The target is a ubiquitin-like protease family domain from an alga of the Closterium peracerosum-strigosum-littorale complex.

Target sequence: MTMHKFHPLSMPFPFGGGWLEIGERHYKTLRRSNWLSGVVIEWLGLMLQYELGRCDTSWLYTSTYFWQFADRPCGKSTNPYSYGKNVLDYNHVVVPINKDGHWSLAVIENIKSPGEKVPYCCTIWHADSYGLHTDIDLPLRTYLRSQVLRESSWILETDADTWAASIPCRTIQVPLQQNENDCGVFVMRVMHTLVEERFQCLQSCDLVGSPRMWRRQYRRDLAEWSFHFNTHAQI

The starting design is an 84-residue minibinder: MRIKILNGEDLSLEEQFEGLEIAAYLRRKGIVDVSAISLEDGEIYLYDKDLNPLYSTKEVLEKFPSFEKERKEFREYRKKRRKR

In silico complex, binder last:
Amino acid sequence: MTMHKFHPLSMPFPFGGGWLEIGERHYKTLRRSNWLSGVVIEWLGLMLQYELGRCDTSWLYTSTYFWQFADRPCGKSTNPYSYGKNVLDYNHVVVPINKDGHWSLAVIENIKSPGEKVPYCCTIWHADSYGLHTDIDLPLRTYLRSQVLRESSWILETDADTWAASIPCRTIQVPLQQNENDCGVFVMRVMHTLVEERFQCLQSCDLVGSPRMWRRQYRRDLAEWSFHFNTHAQI
Amino acid sequence: MRIKILNGEDLSLEEQFEGLEIAAYLRRKGIVDVSAISLEDGEIYLYDKDLNPLYSTKEVLEKFPSFEKERKEFREYRKKRRKR
């Protein structure tokens, strides 16, 4: 067993049976020109939360499923894809988005605003390497409205409605992808860069290198991670 | 065989990953094979295949100082490589 060879890996995953299984078929999607498996994006988000979130608790990674279930009409139910956390406790919440097979990334910026009727000032930031600002904000506004009401019983529904409707959605400027199958690796690179830079500038995210280089780097990272966290006895 | 996480709803994601990182270290060094982890009285414990206790995470950090060194080096090495 070597640290440069991928080894199939099981990682903790707090719902859906509790495990993320990463196999050779997922690893192979990091090769050139492949459409990226969401499992690989999930691995990066969990890895970043574990490795970097220990020393910086001001941000939260949410699952690749969070956006798709954010607008569920269930006044008392919580979205399990925030791992039981209140997203309003975090200054930055990272949301991978898959809409119609296209990957993009949102970051919810949240600043506490004491003295206001709804004591949060939120902004939704969206990075889309196609260069389009697609309609991704409604599920997130819906979730945030519900979360404010859930956490603060004194807030009026009409104030929460007005507040949620006023949440700005802004663009993170990122380099444009040159083909259709690199959107997943762009999400990985933007997410990784923003977390490492501690979200200091959301107006733009400068990326060094190319999708080909990033794919190679993440193949090495995932292989090394799979060796470092390998708890499987070979039978 | 996948490590069992006993009472997983009581462990944070970070605690589960730390237990797995330690278990992988102990196996890689040939010290012991860990088959389960759990949270007991605010501390992570490691167990063998028969659910006999092996170590707490605190005991691992005290008895095997190379774990902390290797964990830190693993993170720093990858961070430096990424910035190249």

The site on the target spans N-terminal strands carrying P12 and W19, a helix bearing L46, Y50 and E51, and a helix running through E224, H228 and F229 into the tail at N230 to A233. The binder meets it with its N-terminal loop and its first and third helices.

Every structure and binding outcome here is computed rather than measured. Each round mutates the baseline, the best design so far, and mutations always refer to the binder.

## Round 1: R27K/F74Y/Y77W

Binder R27 hydrogen-bonds to the backbone of target N230, F74 rests on target E224, W225 and H228, and Y77 hydrogen-bonds to target R220. The predicted verdict is neutral, so the baseline stays. K27 reaches only target A233, Y74 loses W225, and W77 lies against target M1, M3 and E224. Gains and losses may cancel.

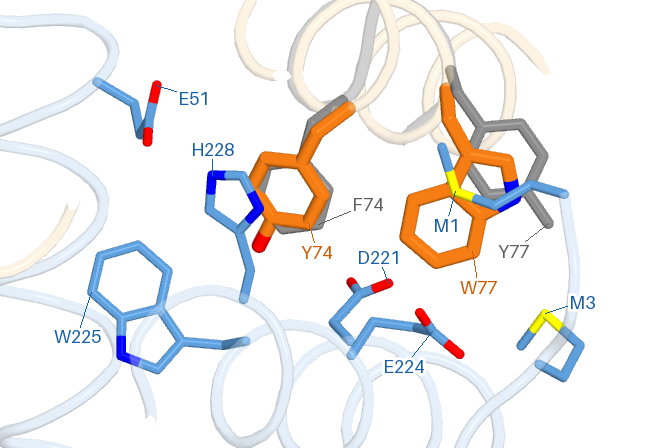
F74Y and Y77W near target M1, M3, E224, W225 and H228, with old side chains gray, new ones orange and target residues blue. Only one of the repeated predictions is pictured each time, with dashes for its possible hydrogen bonds; the text counts only contacts that most of the models share.

## Round 2: I3V/L20P/E21Q

Binder I3 touches target T231, L20 lies on target P12 and W19, and E21 hydrogen-bonds to target Y50 and H228. This set is predicted to fall far short of the baseline. No reliable binding arrangement emerges. Proline probably disrupts the first helix, and glutamine removes a charged hydrogen-bond acceptor, but their effects cannot be separated.

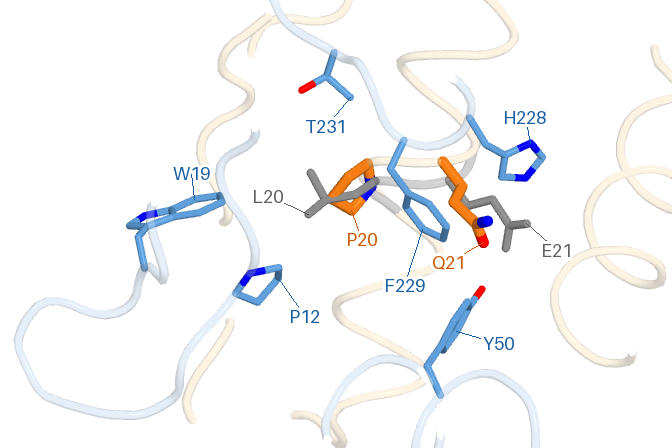
E21Q and L20P overlaid on the baseline pose, near target P12, W19, Y50 and H228.

## Round 3: R2I/A24F/K79A

Binder R2 contacts target S10 and W19 and forms a salt bridge with the target's E21. Binder A24 sits against target F229 and N230, while K79 grazes target E196. The variant brings no predicted gain or loss and is set aside. I2 retains only W19, and F24 extends to target T231. Neither the salt bridge nor a small residue at 24 appears essential.

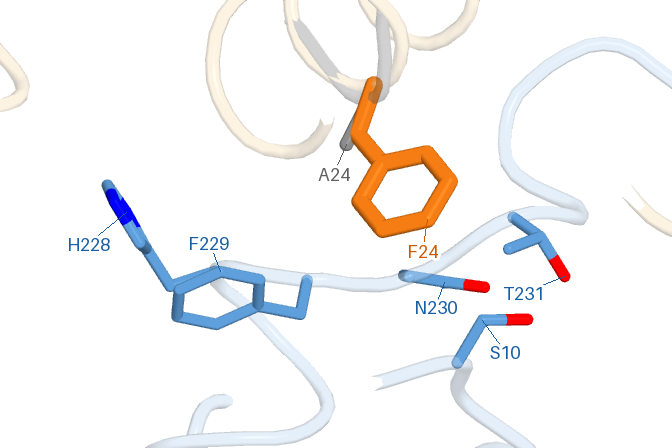
A24F near target F229, N230 and T231, with the old binder overlaid on the new pose.

## Round 4: E14L/F74L

Binder E14 brushes target Q49 and Y50, and F74 lies across target E224, W225 and H228. By the model's reckoning, this is a far weaker binder than the baseline. It finds no dependable placement. Leucine may be a poor substitute for a flat ring against H228, though E14L could also be responsible.

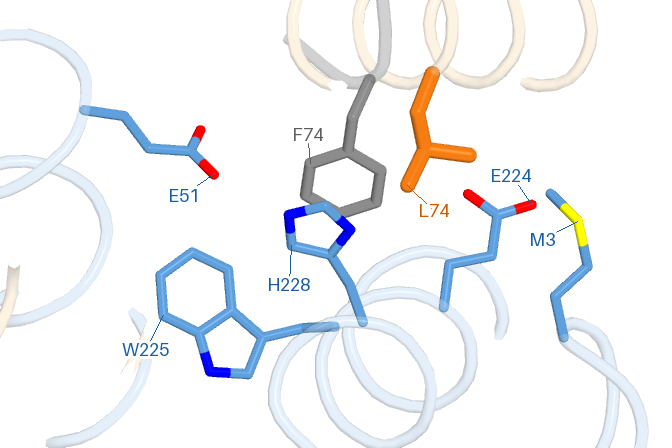
F74L overlaid on the baseline pose, near target E224, W225 and H228.

## Round 5: I5F/F74Y

Binder I5, in the N-terminal loop, touches target P12 and W19, and F74 covers target E224, W225 and H228. Once I5F/F74Y is introduced, the predicted interaction strengthens, and this becomes the baseline. F5 rests on W19, while Y74 trades W225 for target F229. Both rings plausibly suit their aromatic neighbours, although F74Y was also part of a neutral set in round 1.

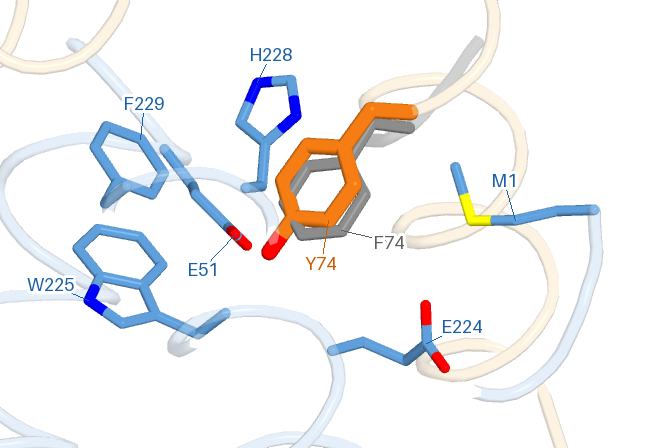
F74Y beside target E224, W225, H228 and F229.

## Round 6: K4E/F5I

Binder K4 has no lasting target contact, and F5 leans on target W19. The computed verdict is a loss. E4 stays clear of the target, and I5 touches both target P12 and W19 again. This hints that a ring at 5 matters more than the extra contact, but the charge reversal at 4 prevents a clean test.

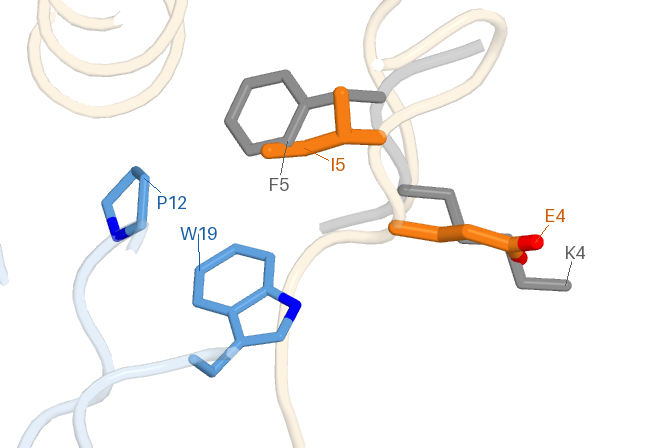
F5I and K4E near target P12 and W19.

## Round 7: L13H/E21S/R27Q

In the first helix, binder L13 contacts target L46 and Q49, E21 hydrogen-bonds to target Y50 and H228, and R27 bonds to the backbone of target T231. The set is expected to underperform the baseline badly. The model cannot place it with confidence. Serine is probably too short to bridge Y50 and H228, although the other mutations may contribute.

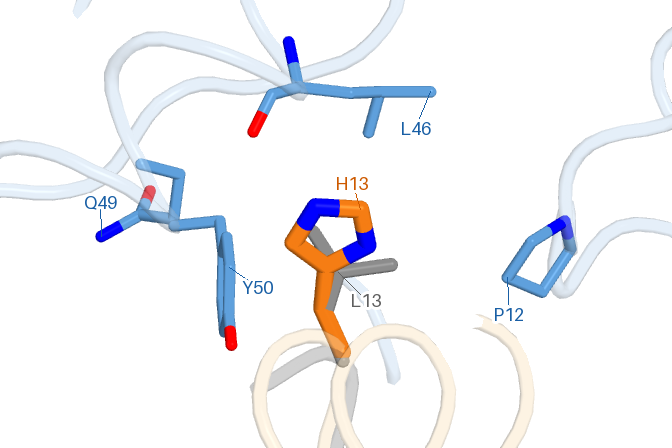
L13H overlaid on the baseline pose, near target L46, Q49 and Y50.

## Round 8: E21F/A23S/E70I

Binder E21 bridges target Y50 and H228, whereas A23 and E70 only skim target T231 and H228, respectively. This variant is dropped, as it is predicted to bind far worse. No convincing complex forms. Phenylalanine cannot make glutamate's hydrogen bonds, and with the other two positions so peripheral, E21F is the leading suspect.

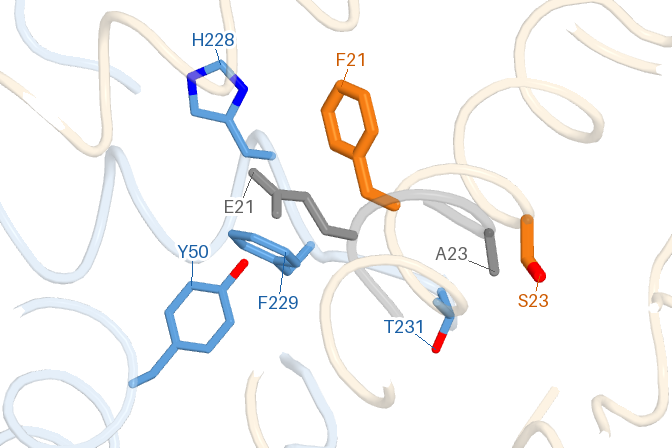
E21F and A23S near target Y50, H228, F229 and T231.

## Round 9: L13D/Y77K

Binder L13 lies against target L46 and Q49, and Y77 against target M1 and E224. The model rates this variant a stronger binder, making it the new baseline. D13 contacts target P14 and F15, K77 forms a salt bridge with E224, and binder E21 and Y74 pick up packing against target Y50. A positive charge suits E224, and aspartate may stabilize the start of the first helix, but neither is tested alone.

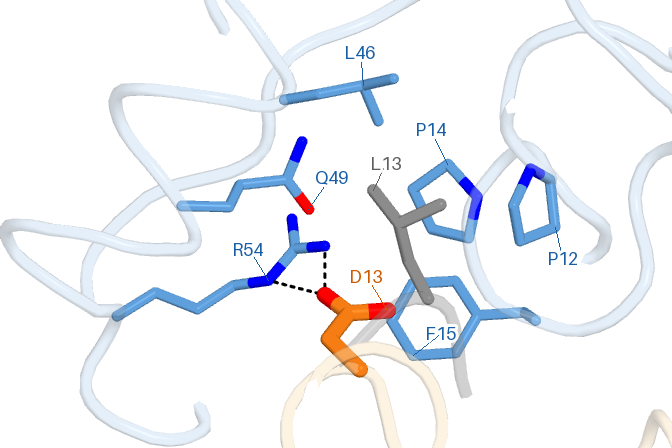
L13D among target P14, F15, L46 and Q49.

## Round 10: F17M/L20F/D33E

Binder F17 nestles among target M11, L46, Q49, Y50, W225 and F229. Binder L20 touches target P12, and D33 touches target A233. With these mutations, the modelled interaction weakens sharply. M17 loses M11, L46 and Q49, F20 spreads onto target W19, F229 and T231, and E33 loses contact. Flexible methionine may fill the pocket poorly, and a ring at 20 may be too bulky despite its wider reach.

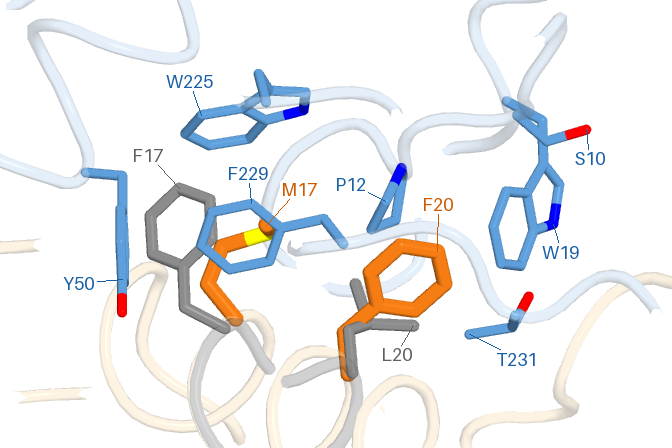
F17M and L20F among target P12, W19, Y50, W225 and F229.

## Round 11: F17E/R84K

Binder F17 fills the largely hydrophobic pocket around target L46, Y50, W225 and F229, while the terminal R84 has no stable partner. The predicted verdict is a large loss. The binder adopts a different pose, with neither new residue holding a contact. R84K is conservative, so the likelier cause is the cost of burying a charge in that pocket.

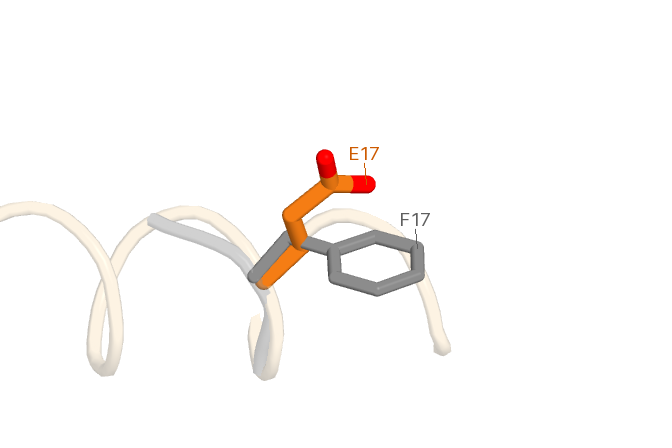
F17E, with the old binder overlaid on the new pose.

## Round 12: L20N/R27F

Binder L20 rests on target P12, and R27 runs along the target's tail, hydrogen-bonding to the backbone of N230 and H232. The pair's predicted standing is far below the baseline. Its placement is uncertain. Asparagine is polar and a poor helix former, while phenylalanine gives up the backbone bonds, so this round alone cannot assign blame.

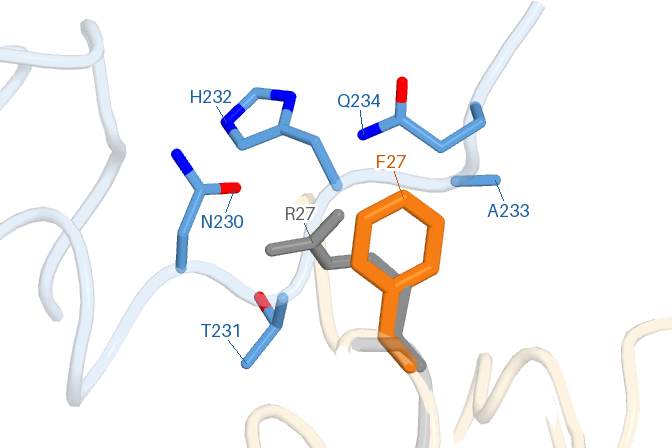
R27F overlaid on the baseline pose, beside target N230 to Q234.

## Round 13: L20H/D33A

Binder L20 contacts target P12, and the loop residue D33 contacts target A233. Predicted binding is much worse, and the variant is dropped. H20 hydrogen-bonds to the backbone of target S10 and F229, and A33 loses contact. Meanwhile, binder F17 loses target L46, Q49 and F229. The new bonds may come at the expense of seating F17 properly.

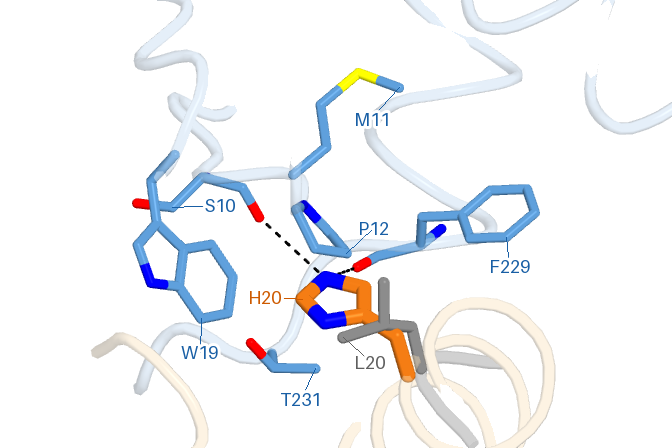
L20H among target S10, P12, W19, F229 and T231.

## Round 14: R2Q/D13N/D33Y

Binder R2 lies on target W19 and pairs with the target's E21, D13 touches target P14 and F15, and D33 touches target A233. By the model's reckoning, this binds about as well as the baseline, which stays. Q2 replaces the salt bridge with a hydrogen bond, N13 adds one to target Q49, and Y33 just grazes target T231. These three charges seem dispensable, which shifts suspicion away from position 33 in rounds 10 and 13.

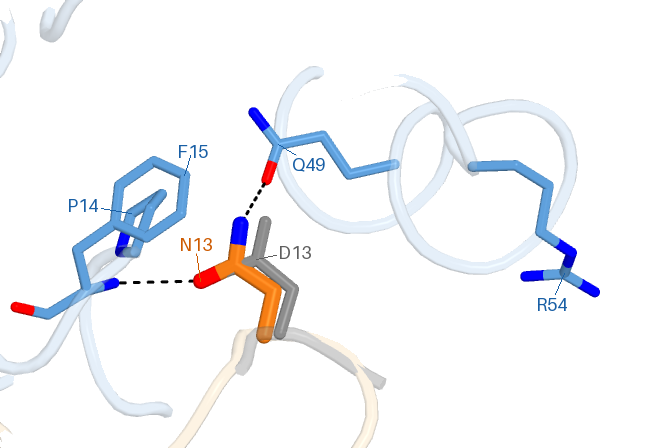
D13N near target P14, F15 and Q49.

## Round 15: G8A/R27F/K77R

Binder G8 skims target G16, R27 hydrogen-bonds to the backbone of the target's tail, and K77 pairs with target E224. Once this set is introduced, predicted binding strengthens, giving a new baseline. A8 brushes target F15 and G16, F27 covers target N230 to A233, and R77 exchanges the salt bridge for contact with target M3. Binder I3 also gains a backbone hydrogen bond to target W19.

A broad ring may serve the tail as well as hydrogen bonds do, though the credit belongs to the whole set. Since R27F is tolerated here, L20N becomes the likelier problem in round 12.

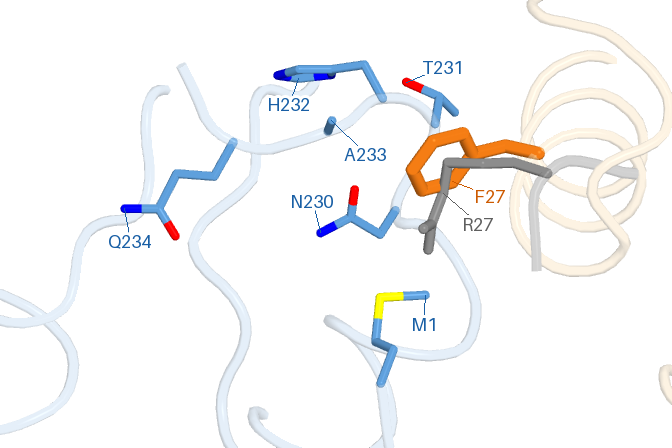
R27F beside target N230, T231, H232 and A233.

## Round 16: R2I/L20Q

Binder R2 contacts the target's W19 and E21, and L20 sits between target P12 and F229. The computed verdict is a heavy loss. I2 touches target S10 and W19, while Q20 leaves P12 and hydrogen-bonds to the backbone of S10 and F229. R2I was tolerated in round 3, which points to L20Q. As with histidine, polar bonds apparently cannot replace leucine's fit.

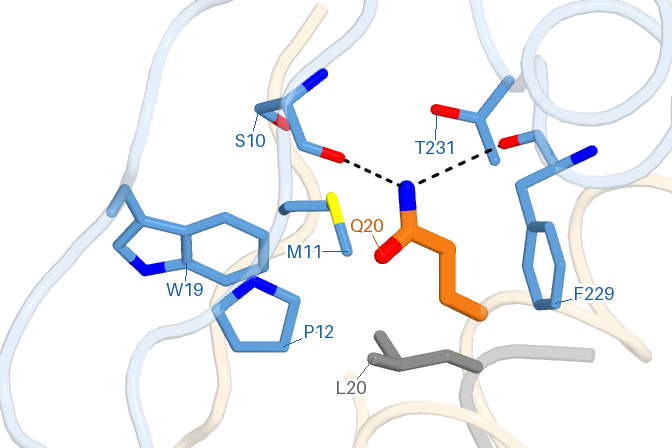
L20Q among target S10, P12, W19 and F229.

## Round 17: D13H/E21R/R77S

Binder D13 touches target F15, E21 hydrogen-bonds to target Y50 and H228, and R77 touches target M3. This set is predicted to trail the baseline by a wide margin. No trustworthy pose is found. Arginine puts a long, positive donor where an acceptor sat, a plausible cause, although all three mutations remain suspects.

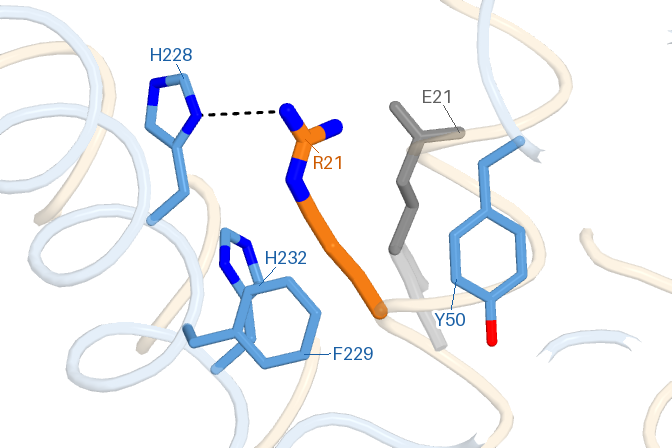
E21R near target Y50, H228, F229 and H232.

## Round 18: R2K/F27R/R77W

Binder R2 contacts the target's W19 and E21, F27 covers target N230 to A233, and R77 meets target M3. The variant is expected to bind far worse and is dropped. K2 keeps its contacts, R27 bonds to the backbone of target T231 but loses N230, and W77 spreads over target M1, M3, R220 and E224. The pose shifts, and the binder's N-terminal backbone loses its bonds to target H232 and W19. Changes at 27 and 77 may together unseat it.

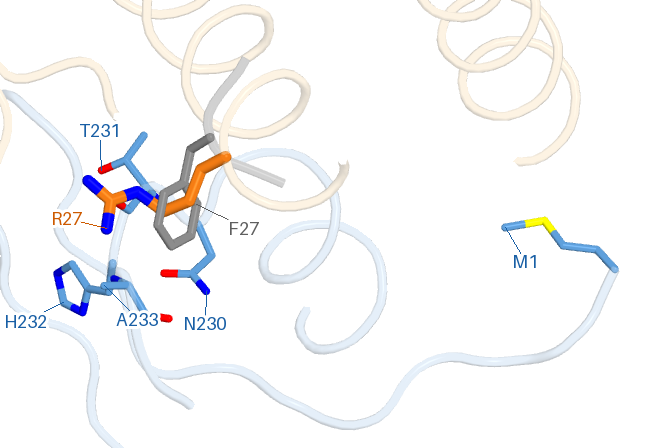
F27R beside target N230, T231, H232 and A233.

## What the target wants

The best design comes from round 15 and carries I5F/G8A/L13D/R27F/F74Y/Y77R. It is predicted to bind far better than the start, with a confidently modelled interface.

Final sequence: MRIKFLNAEDLSDEEQFEGLEIAAYLFRKGIVDVSAISLEDGEIYLYDKDLNPLYSTKEVLEKFPSFEKERKEYRERRKKRRKR

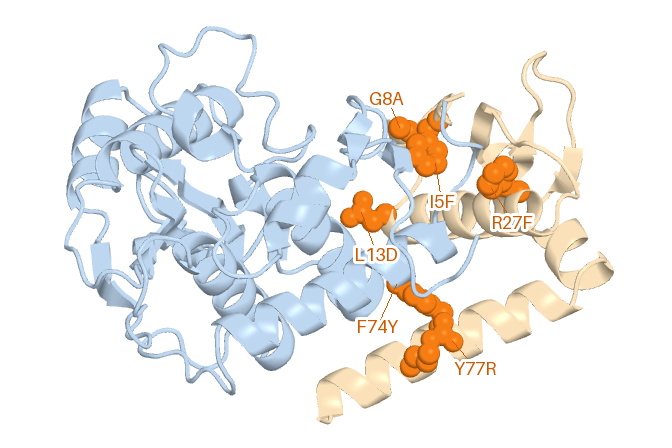
The final complex, with the target pale blue, the binder pale orange and side chains that differ from the start as orange spheres.

The predictions favor a core of three residues on the binder's first helix. F17 supplies a ring to the pocket around target L46, Y50, W225 and F229. L20 provides a medium-sized aliphatic side chain between target P12 and F229. E21 hydrogen-bonds to target Y50 and H228. Every variant altering one of these fares far worse in the model, although each also carries other mutations.

Around that core, the predictions favor aromatic binder residues: F5 by the target's N-terminal strands, F27 along its tail and Y74 against its Y50, E224 and H228. On the third helix, binder R78, R81 and R82 complement target E51, D221 and E224, though they are never varied. The better designs have lysine or arginine at binder position 77 and a small polar residue at 13, while positions 2 and 33 appear more forgiving.

The changes to avoid, by these predictions, are losing the ring at binder position 17 or 74, placing proline, polar or bulky residues at 20, and replacing the glutamate at 21, even when the substitute offers extra contacts.